# Antibody Fv mutations against a viral fibrinogen C-terminal domain-containing protein

A helical glutamate, met by all three heavy-chain CDR loops of the starting antibody, stood out at the binding site. The target was a fibrinogen C-terminal domain-containing protein from a viral metagenome, possibly a single domain of it.

Target sequence: MSRGAGRGNVIIDSLPDNKYKVSDVDNAGDPEYCGFLHASGGWYIIEITGGTEYRYAKGDADYATNWTGRAELSYGYYSETF

Starting Fv: VH: EVQLQESGPSLVKPSQTLSLTCSVTGDSISDYGWSWIRKFPGNKLEYMGYIDPNGKTNYHPSLKSRISITRDTSKNQYYLQLNSVTTEDTATYYCARKSGEYWGQGTSVTVSS VL: DIVLTQSPATLSVTPGDSVSLSCRASQSVGLYLHWYQQKSHESPRLLIKYAKTLESGIPSRFSGSGSGTDFTLSINSVETEDFGMYFCQQTDSNPYTFGGGTKLEIK

The two are predicted to dock like this:
Amino acid sequence: MSRGAGRGNVIIDSLPDNKYKVSDVDNAGDPEYCGFLHASGGWYIIEITGGTEYRYAKGDADYATNWTGRAELSYGYYSETF
Amino acid sequence: EVQLQESGPSLVKPSQTLSLTCSVTGDSISDYGWSWIRKFPGNKLEYMGYIDPNGKTNYHPSLKSRISITRDTSKNQYYLQLNSVTTEDTATYYCARKSGEYWGQGTSVTVSS
Amino acid sequence: DIVLTQSPATLSVTPGDSVSLSCRASQSVGLYLHWYQQKSHESPRLLIKYAKTLESGIPSRFSGSGSGTDFTLSINSVETEDFGMYFCQQTDSNPYTFGGGTKLEIK
Repeated sequence: MSRGAGRGNVIIDSLPDNKYKVSDVDNAGDPEYCGFLHASGGWYIIEITGGTEYRYAKGDADYATNWTGRAELSYGYYSETF
Repeated sequence: EVQLQESGPSLVKPSQTLSLTCSVTGDSISDYGWSWIRKFPGNKLEYMGYIDPNGKTNYHPSLKSRISITRDTSKNQYYLQLNSVTTEDTATYYCARKSGEYWGQGTSVTVSS
Repeated sequence: DIVLTQSPATLSVTPGDSVSLSCRASQSVGLYLHWYQQKSHESPRLLIKYAKTLESGIPSRFSGSGSGTDFTLSINSVETEDFGMYFCQQTDSNPYTFGGGTKLEIK
């Protein structure tokens, strides 16, 4: 979709809700975990170690079970996971 | 309380497949990650691989062509298969939770003619 | 493979001494370094996870420090039950690897 201003205008747009939304956060210890869920049931979880090291796990279904097991998922760098 | 127990043969002939079972009590295996680790004569530890809660497996690259880790959630068990063994596969084999929090007692496997 | 080099190979001490065990990685593992204890005829026991975090149920005389390539396990005032083997493990990259171990023994 092209960007538009006004009209011009060149146009358009957007962008939607195909994004993942935050579903759960565990920040009580180290590592910390943030879970993200897409409307399709796809998900990813971020493992944050020492407040500075980020690793990712993703899946297509069963978010609740995998959130329970978040500390033991197969985490990798962003480019290795997506 | 979570307990893990390895079972399987203690003696395997070269070129055969080593098959081990880890029986888990106290937690559902589908909620966690599960590993196989072995300790060679001479006290060297090798991390063979794991299966995570999502069912994804990760294997030591040197074993990838002959290792398989699987699970059966209805039996609360997970398994190691190691094909085409040689005497170099002689070791004590441990099952463990991926976090390292719980380990089985280990089972000694000798590969010999 | 990331090689973890532990030193010293053997450390002889009297109960009550404080000691430090070293683990050095051949490349950075960030904070993805863990410490295990293994006594004779027992399975490994997790002591420290993610370089610095004490595992639940482990006495506070154990502590971990370091990041990247240089890591230390410290035991403040060694007790008789602390003698045995100590291993470091990295989980930053596949294959996960263990160090060769340090034997802590009574002098």

All structures and binding outcomes came from prediction, not measurement. Numbering ran sequentially along each chain. Residues marked heavy or light belonged to the antibody, and all others to the target.

The heavy chain covered that glutamate, Glu72, its helix and the adjoining Leu73–Ser74 loop, while the light chain lay against strand residues Glu47, Thr49, Glu53 and Arg55. Each step was compared with the parent sequence, the best design up to that point.

## 1. Heavy 98 and light 30

In our computational screen, arginine in place of heavy Lys98 with tyrosine in place of light Gly30 was predicted to weaken binding. The arginine added hydrogen bonds to Glu72, and the tyrosine packed against Glu53 and hydrogen-bonded to Tyr77. However, heavy Asp52 and Pro53 lost contacts along Gly69–Ser74, which may have outweighed those gains.

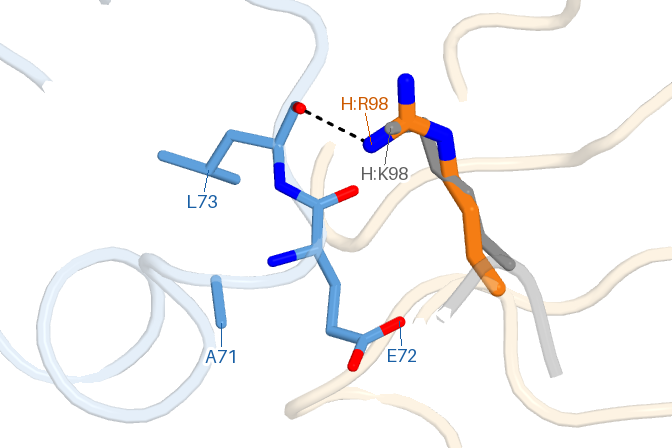
Arginine in place of heavy Lys98 near Glu72 and Leu73, with the old side chain gray, the new one orange and target residues blue. Throughout, dashed lines are the polar contacts of just the one model drawn; the text follows the consensus of the predictions, so the two can differ.

## 2. Heavy 56 and light 32

Arginine in place of heavy Lys56 and alanine in place of light Tyr32 sharply decreased predicted affinity, leaving no reliable pose. The lysine had only grazed the target, whereas the tyrosine had hydrogen-bonded to Glu47 and Thr49 and rested against Arg55. Losing its ring was the likelier cause.

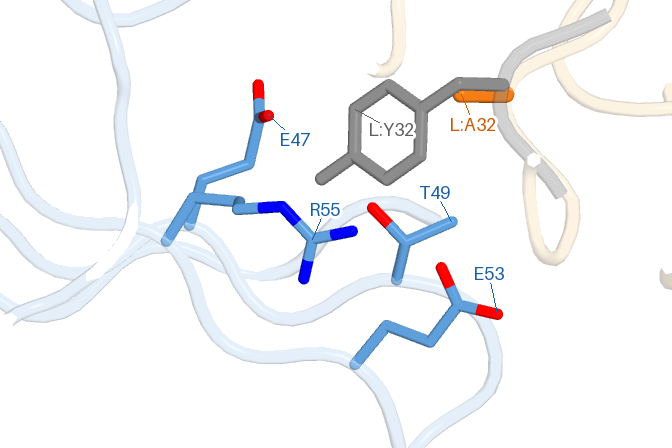
Alanine in place of light Tyr32, overlaid on the parent pose near Glu47, Thr49 and Arg55.

## 3. Heavy 32 and 53

Incorporating phenylalanine in place of heavy Tyr32 and arginine in place of heavy Pro53 was expected to reduce affinity. Phenylalanine preserved packing against Glu72. Arginine hydrogen-bonded to Thr65 and Asn66 but gave up proline's contact with Glu72, and heavy Asp31 and Asp52 also lost contacts. The compact proline probably seated CDR-H2 better.

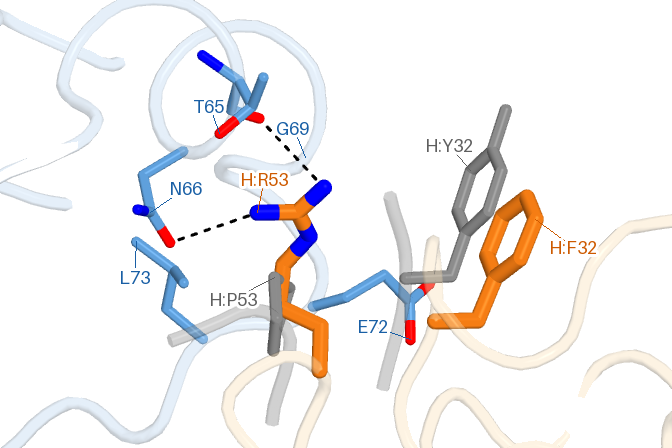
Arginine and phenylalanine in place of heavy Pro53 and Tyr32, near Thr65, Asn66 and Glu72.

## 4. Heavy 33 and 56

Asparagine in place of heavy Gly33 with tyrosine in place of heavy Lys56 was predicted to weaken binding greatly. No dependable complex emerged. The glycine backbone had hydrogen-bonded to Glu72, and a side chain there may have crowded that close approach.

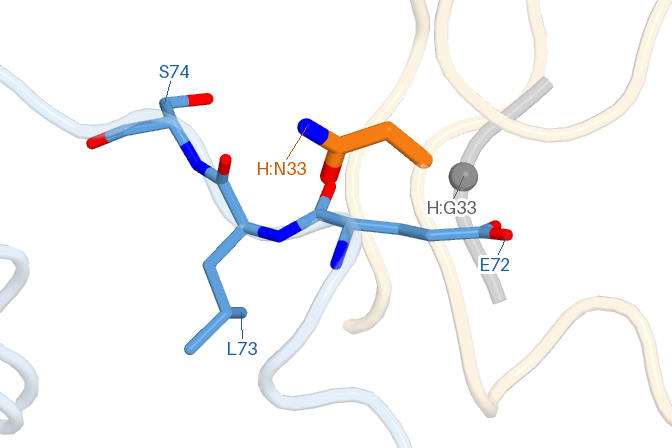
Asparagine in place of heavy Gly33, overlaid on the parent pose near Glu72, Leu73 and Ser74.

## 5. Heavy 33 and light 32

Asparagine in place of heavy Gly33, now with leucine in place of light Tyr32, again decreased modelled affinity sharply. The pose was unresolved. Leucine offered neither tyrosine's flat ring nor its hydroxyl, but the asparagine could equally have been responsible.

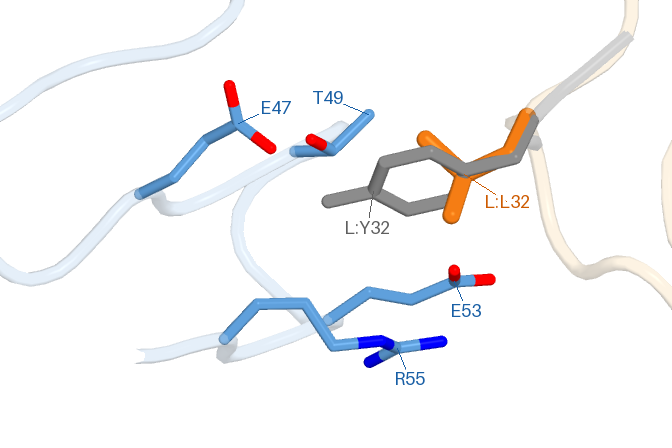
Leucine in place of light Tyr32, overlaid on the parent pose near Glu47, Thr49 and Arg55.

## 6. Heavy 54 and light 31

Incorporating tryptophan in place of heavy Asn54 and alanine in place of light Leu31 was expected to reduce affinity severely. The antibody could not be placed reliably. Asparagine had fitted against Trp43 and Asn66 while hydrogen-bonding to the Lys58 backbone, a niche perhaps too tight for tryptophan. Alanine also removed most of the side chain that had covered Thr49 and Glu53.

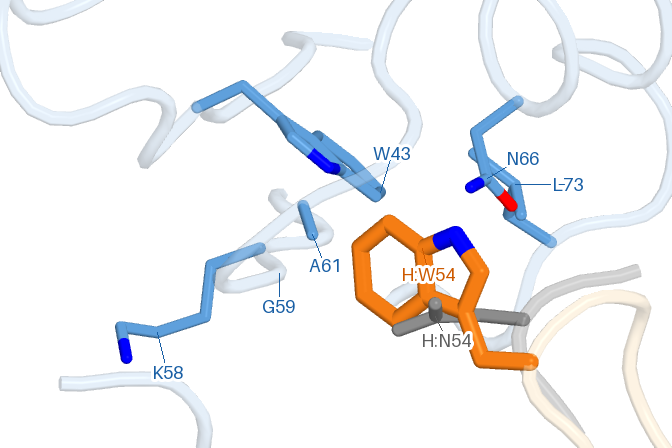
Tryptophan in place of heavy Asn54, overlaid on the parent pose near Trp43, Lys58 and Asn66.

## 7. Heavy 52 and 54

In the screen, glycine in place of heavy Asp52 with leucine in place of heavy Asn54 was predicted to weaken binding greatly, without a trustworthy pose. Neither replacement could supply the original side-chain hydrogen bonds, from aspartate to Ser74 and from asparagine to the Lys58 backbone.

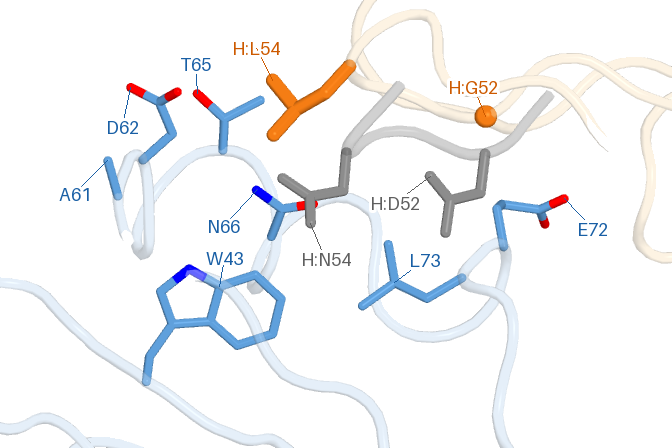
Leucine and glycine in place of heavy Asn54 and Asp52, with Trp43, Asn66 and Leu73.

## 8. Heavy 52 and 97

Serine in place of heavy Asp52 and lysine in place of heavy Arg97 markedly decreased computed affinity, and the binding mode became uncertain. Serine may have been too short to reach Ser74, while lysine kept the charge but lacked the broad guanidinium group of the arginine beside Glu72.

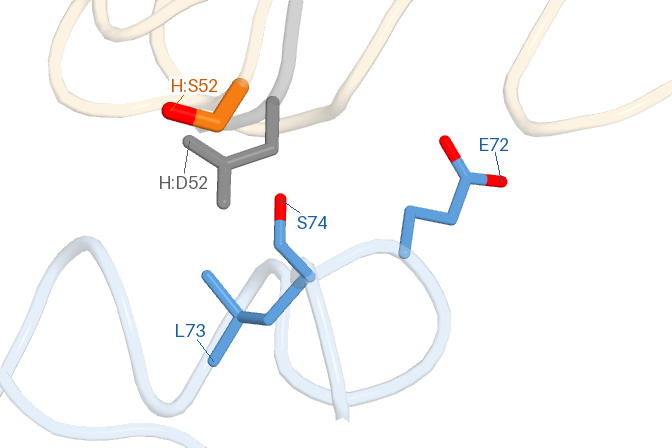
Serine in place of heavy Asp52, overlaid on the parent pose near Leu73 and Ser74.

## 9. Heavy 31 and light 32

Incorporating glutamate in place of heavy Asp31 and threonine in place of light Tyr32 was expected to reduce affinity steeply. No credible pose resulted. The aspartate had simply rested on Thr68, so suspicion fell on threonine, which had a hydroxyl but little of tyrosine's reach across the strands.

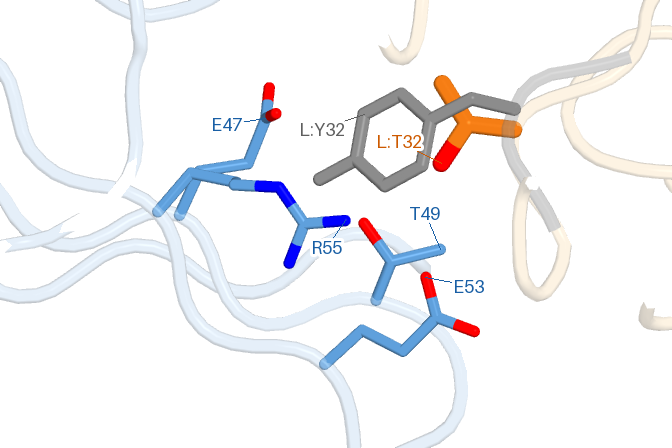
Threonine in place of light Tyr32, overlaid on the parent pose near Glu47, Thr49 and Arg55.

## 10. Heavy 32 and light 30

Asparagine in place of heavy Tyr32 with tyrosine in place of light Gly30 was predicted to strengthen binding. The smaller asparagine largely withdrew from Glu72, perhaps making room for CDR-H3: heavy Arg97 gained a salt bridge to that glutamate, and the heavy Lys98 and Ser99 backbones hydrogen-bonded to it. Light Tyr30 packed against Glu53, although light Tyr32 lost its hydrogen bonds. Both mutations entered the parent sequence.

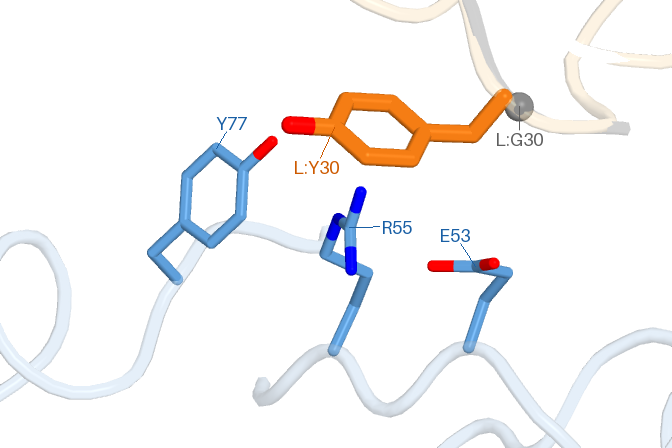
Tyrosine in place of light Gly30, near Glu53, Arg55 and Tyr77.

## 11. Heavy 31 and 98

Glutamate in place of heavy Asp31 and arginine in place of heavy Lys98 greatly decreased predicted affinity. Glutamate stayed on Thr68 and added a backbone hydrogen bond with Gly69. Arginine bonded to the Glu72 and Leu73 backbones, but its own backbone no longer bonded to Glu72. These modest shifts did not explain so large a drop.

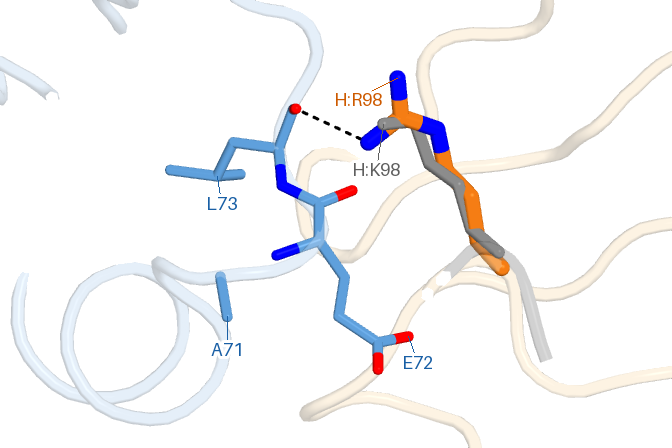
Arginine in place of heavy Lys98, beside Ala71, Glu72 and Leu73.

## 12. Heavy 98 and light 96

Incorporating arginine in place of heavy Lys98 and phenylalanine in place of light Tyr96 was expected to reduce affinity substantially. The pose was unreliable. The tyrosine had made no lasting target contact, so the cause may have been an indirect role for its hydroxyl or a poor fit of arginine beside Glu72.

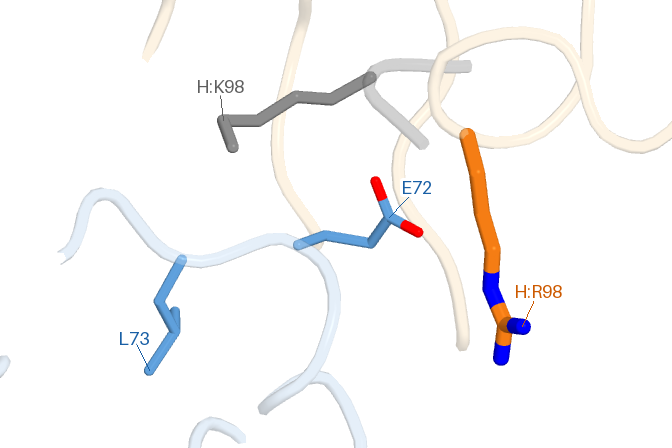
Arginine in place of heavy Lys98, with Glu72 and Leu73.

## 13. Heavy 31, 50 and 98

In the screen, glutamate in place of heavy Asp31, serine in place of heavy Tyr50 and arginine in place of heavy Lys98 were together predicted to strengthen binding. Serine relinquished tyrosine's packing and hydrogen bond with Ser74, and arginine took over both while holding Glu72 and Leu73. Glutamate touched Thr65 as well as Thr68.

Only the serine distinguished this design from step 11, suggesting that removing the ring gave arginine room to reach Ser74. All three mutations were carried forward.

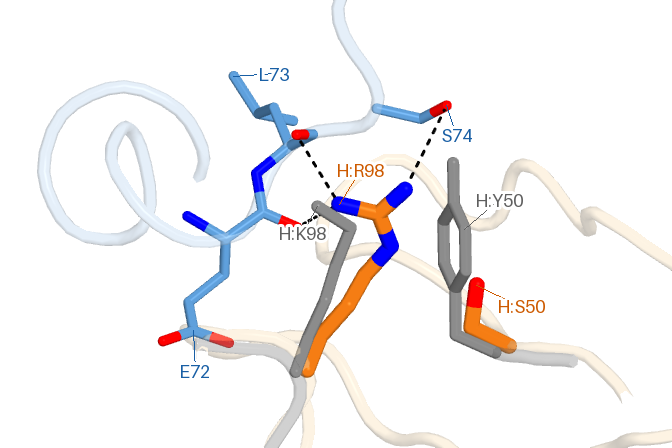
Arginine and serine in place of heavy Lys98 and Tyr50, near Glu72, Leu73 and Ser74.

## 14. Heavy 54 and light 92

Glycine in place of heavy Asn54 and tyrosine in place of light Asp92 sharply decreased modelled affinity, yielding no convincing complex. The pair removed both the side chain nestled against Trp43 and the charge that formed a salt bridge with Arg55. Either loss could have been decisive.

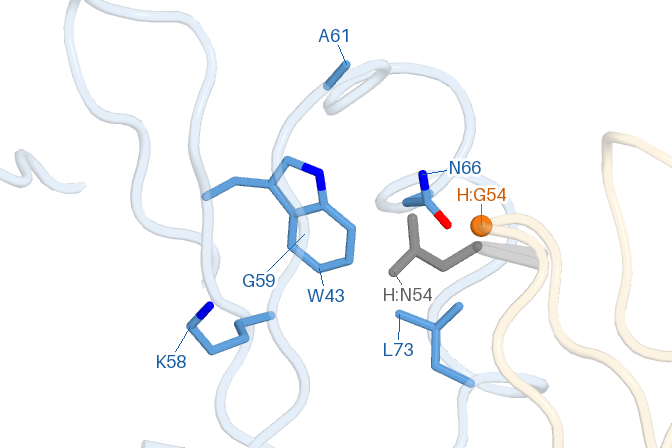
Glycine in place of heavy Asn54, overlaid on the parent pose near Trp43, Lys58 and Asn66.

## 15. Heavy 58 and 101

Incorporating aspartate in place of both heavy Asn58 and heavy Glu101 was expected to boost affinity. Neither original residue had engaged the target consistently. Heavy Asp58 now hydrogen-bonded to Ser74, plausibly offsetting both the like charge of heavy Asp101 near Glu72 and a lost bond from heavy Arg98 to the Glu72 backbone. Both mutations were retained.

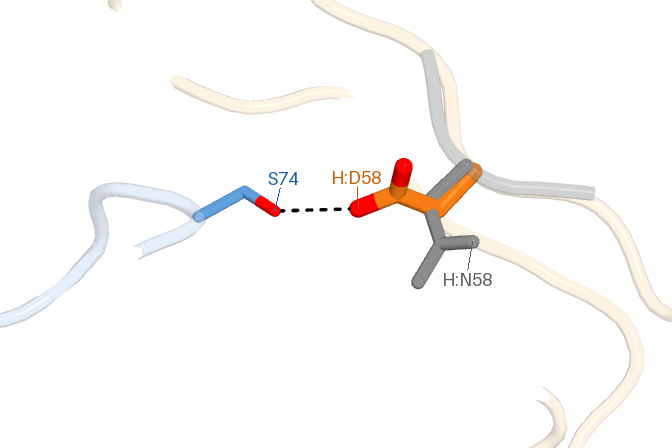
Aspartate in place of heavy Asn58, beside Ser74.

## What the predictions favored

The best design combined the mutations of steps 10, 13 and 15. It had a confidently modelled interface and far stronger predicted binding than the starting Fv.

Final Fv: VH: EVQLQESGPSLVKPSQTLSLTCSVTGDSISENGWSWIRKFPGNKLEYMGSIDPNGKTDYHPSLKSRISITRDTSKNQYYLQLNSVTTEDTATYYCARRSGDYWGQGTSVTVSS VL: DIVLTQSPATLSVTPGDSVSLSCRASQSVYLYLHWYQQKSHESPRLLIKYAKTLESGIPSRFSGSGSGTDFTLSINSVETEDFGMYFCQQTDSNPYTFGGGTKLEIK

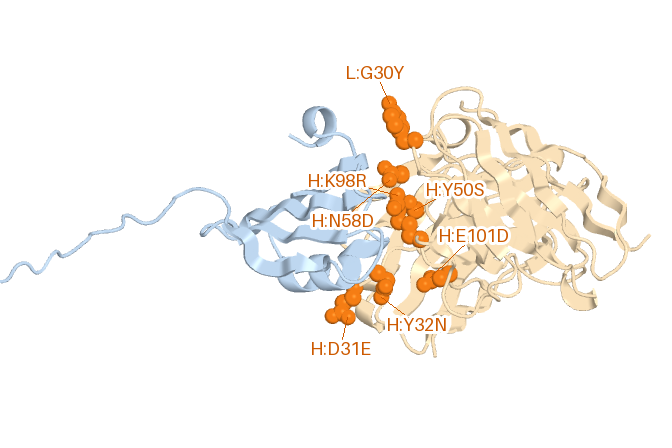
The final complex, with the target pale blue, the antibody pale orange and side chains differing from the start as orange spheres.

The predictions favored surrounding Glu72 with positive charge and hydrogen-bond donors from heavy Arg97, Arg98 and Ser99, with small neighbors at heavy 32 and 33. Ser74 suited polar partners, namely heavy Asp52, Asp58 and Arg98, although that arginine succeeded only alongside serine at heavy 50. Compact heavy Pro53 fitted the helix, and heavy Asn54 the niche at Trp43. Across the strands, the favored surface was aromatic or hydrophobic at light 30–32 and 50, with acidic light Asp92 opposite Arg55.

Changes to avoid included shrinking light Tyr32, enlarging heavy Gly33 and replacing heavy Asp52 or Asn54. Every such variant had much weaker predicted binding, though each carried a second mutation that could have shared the blame.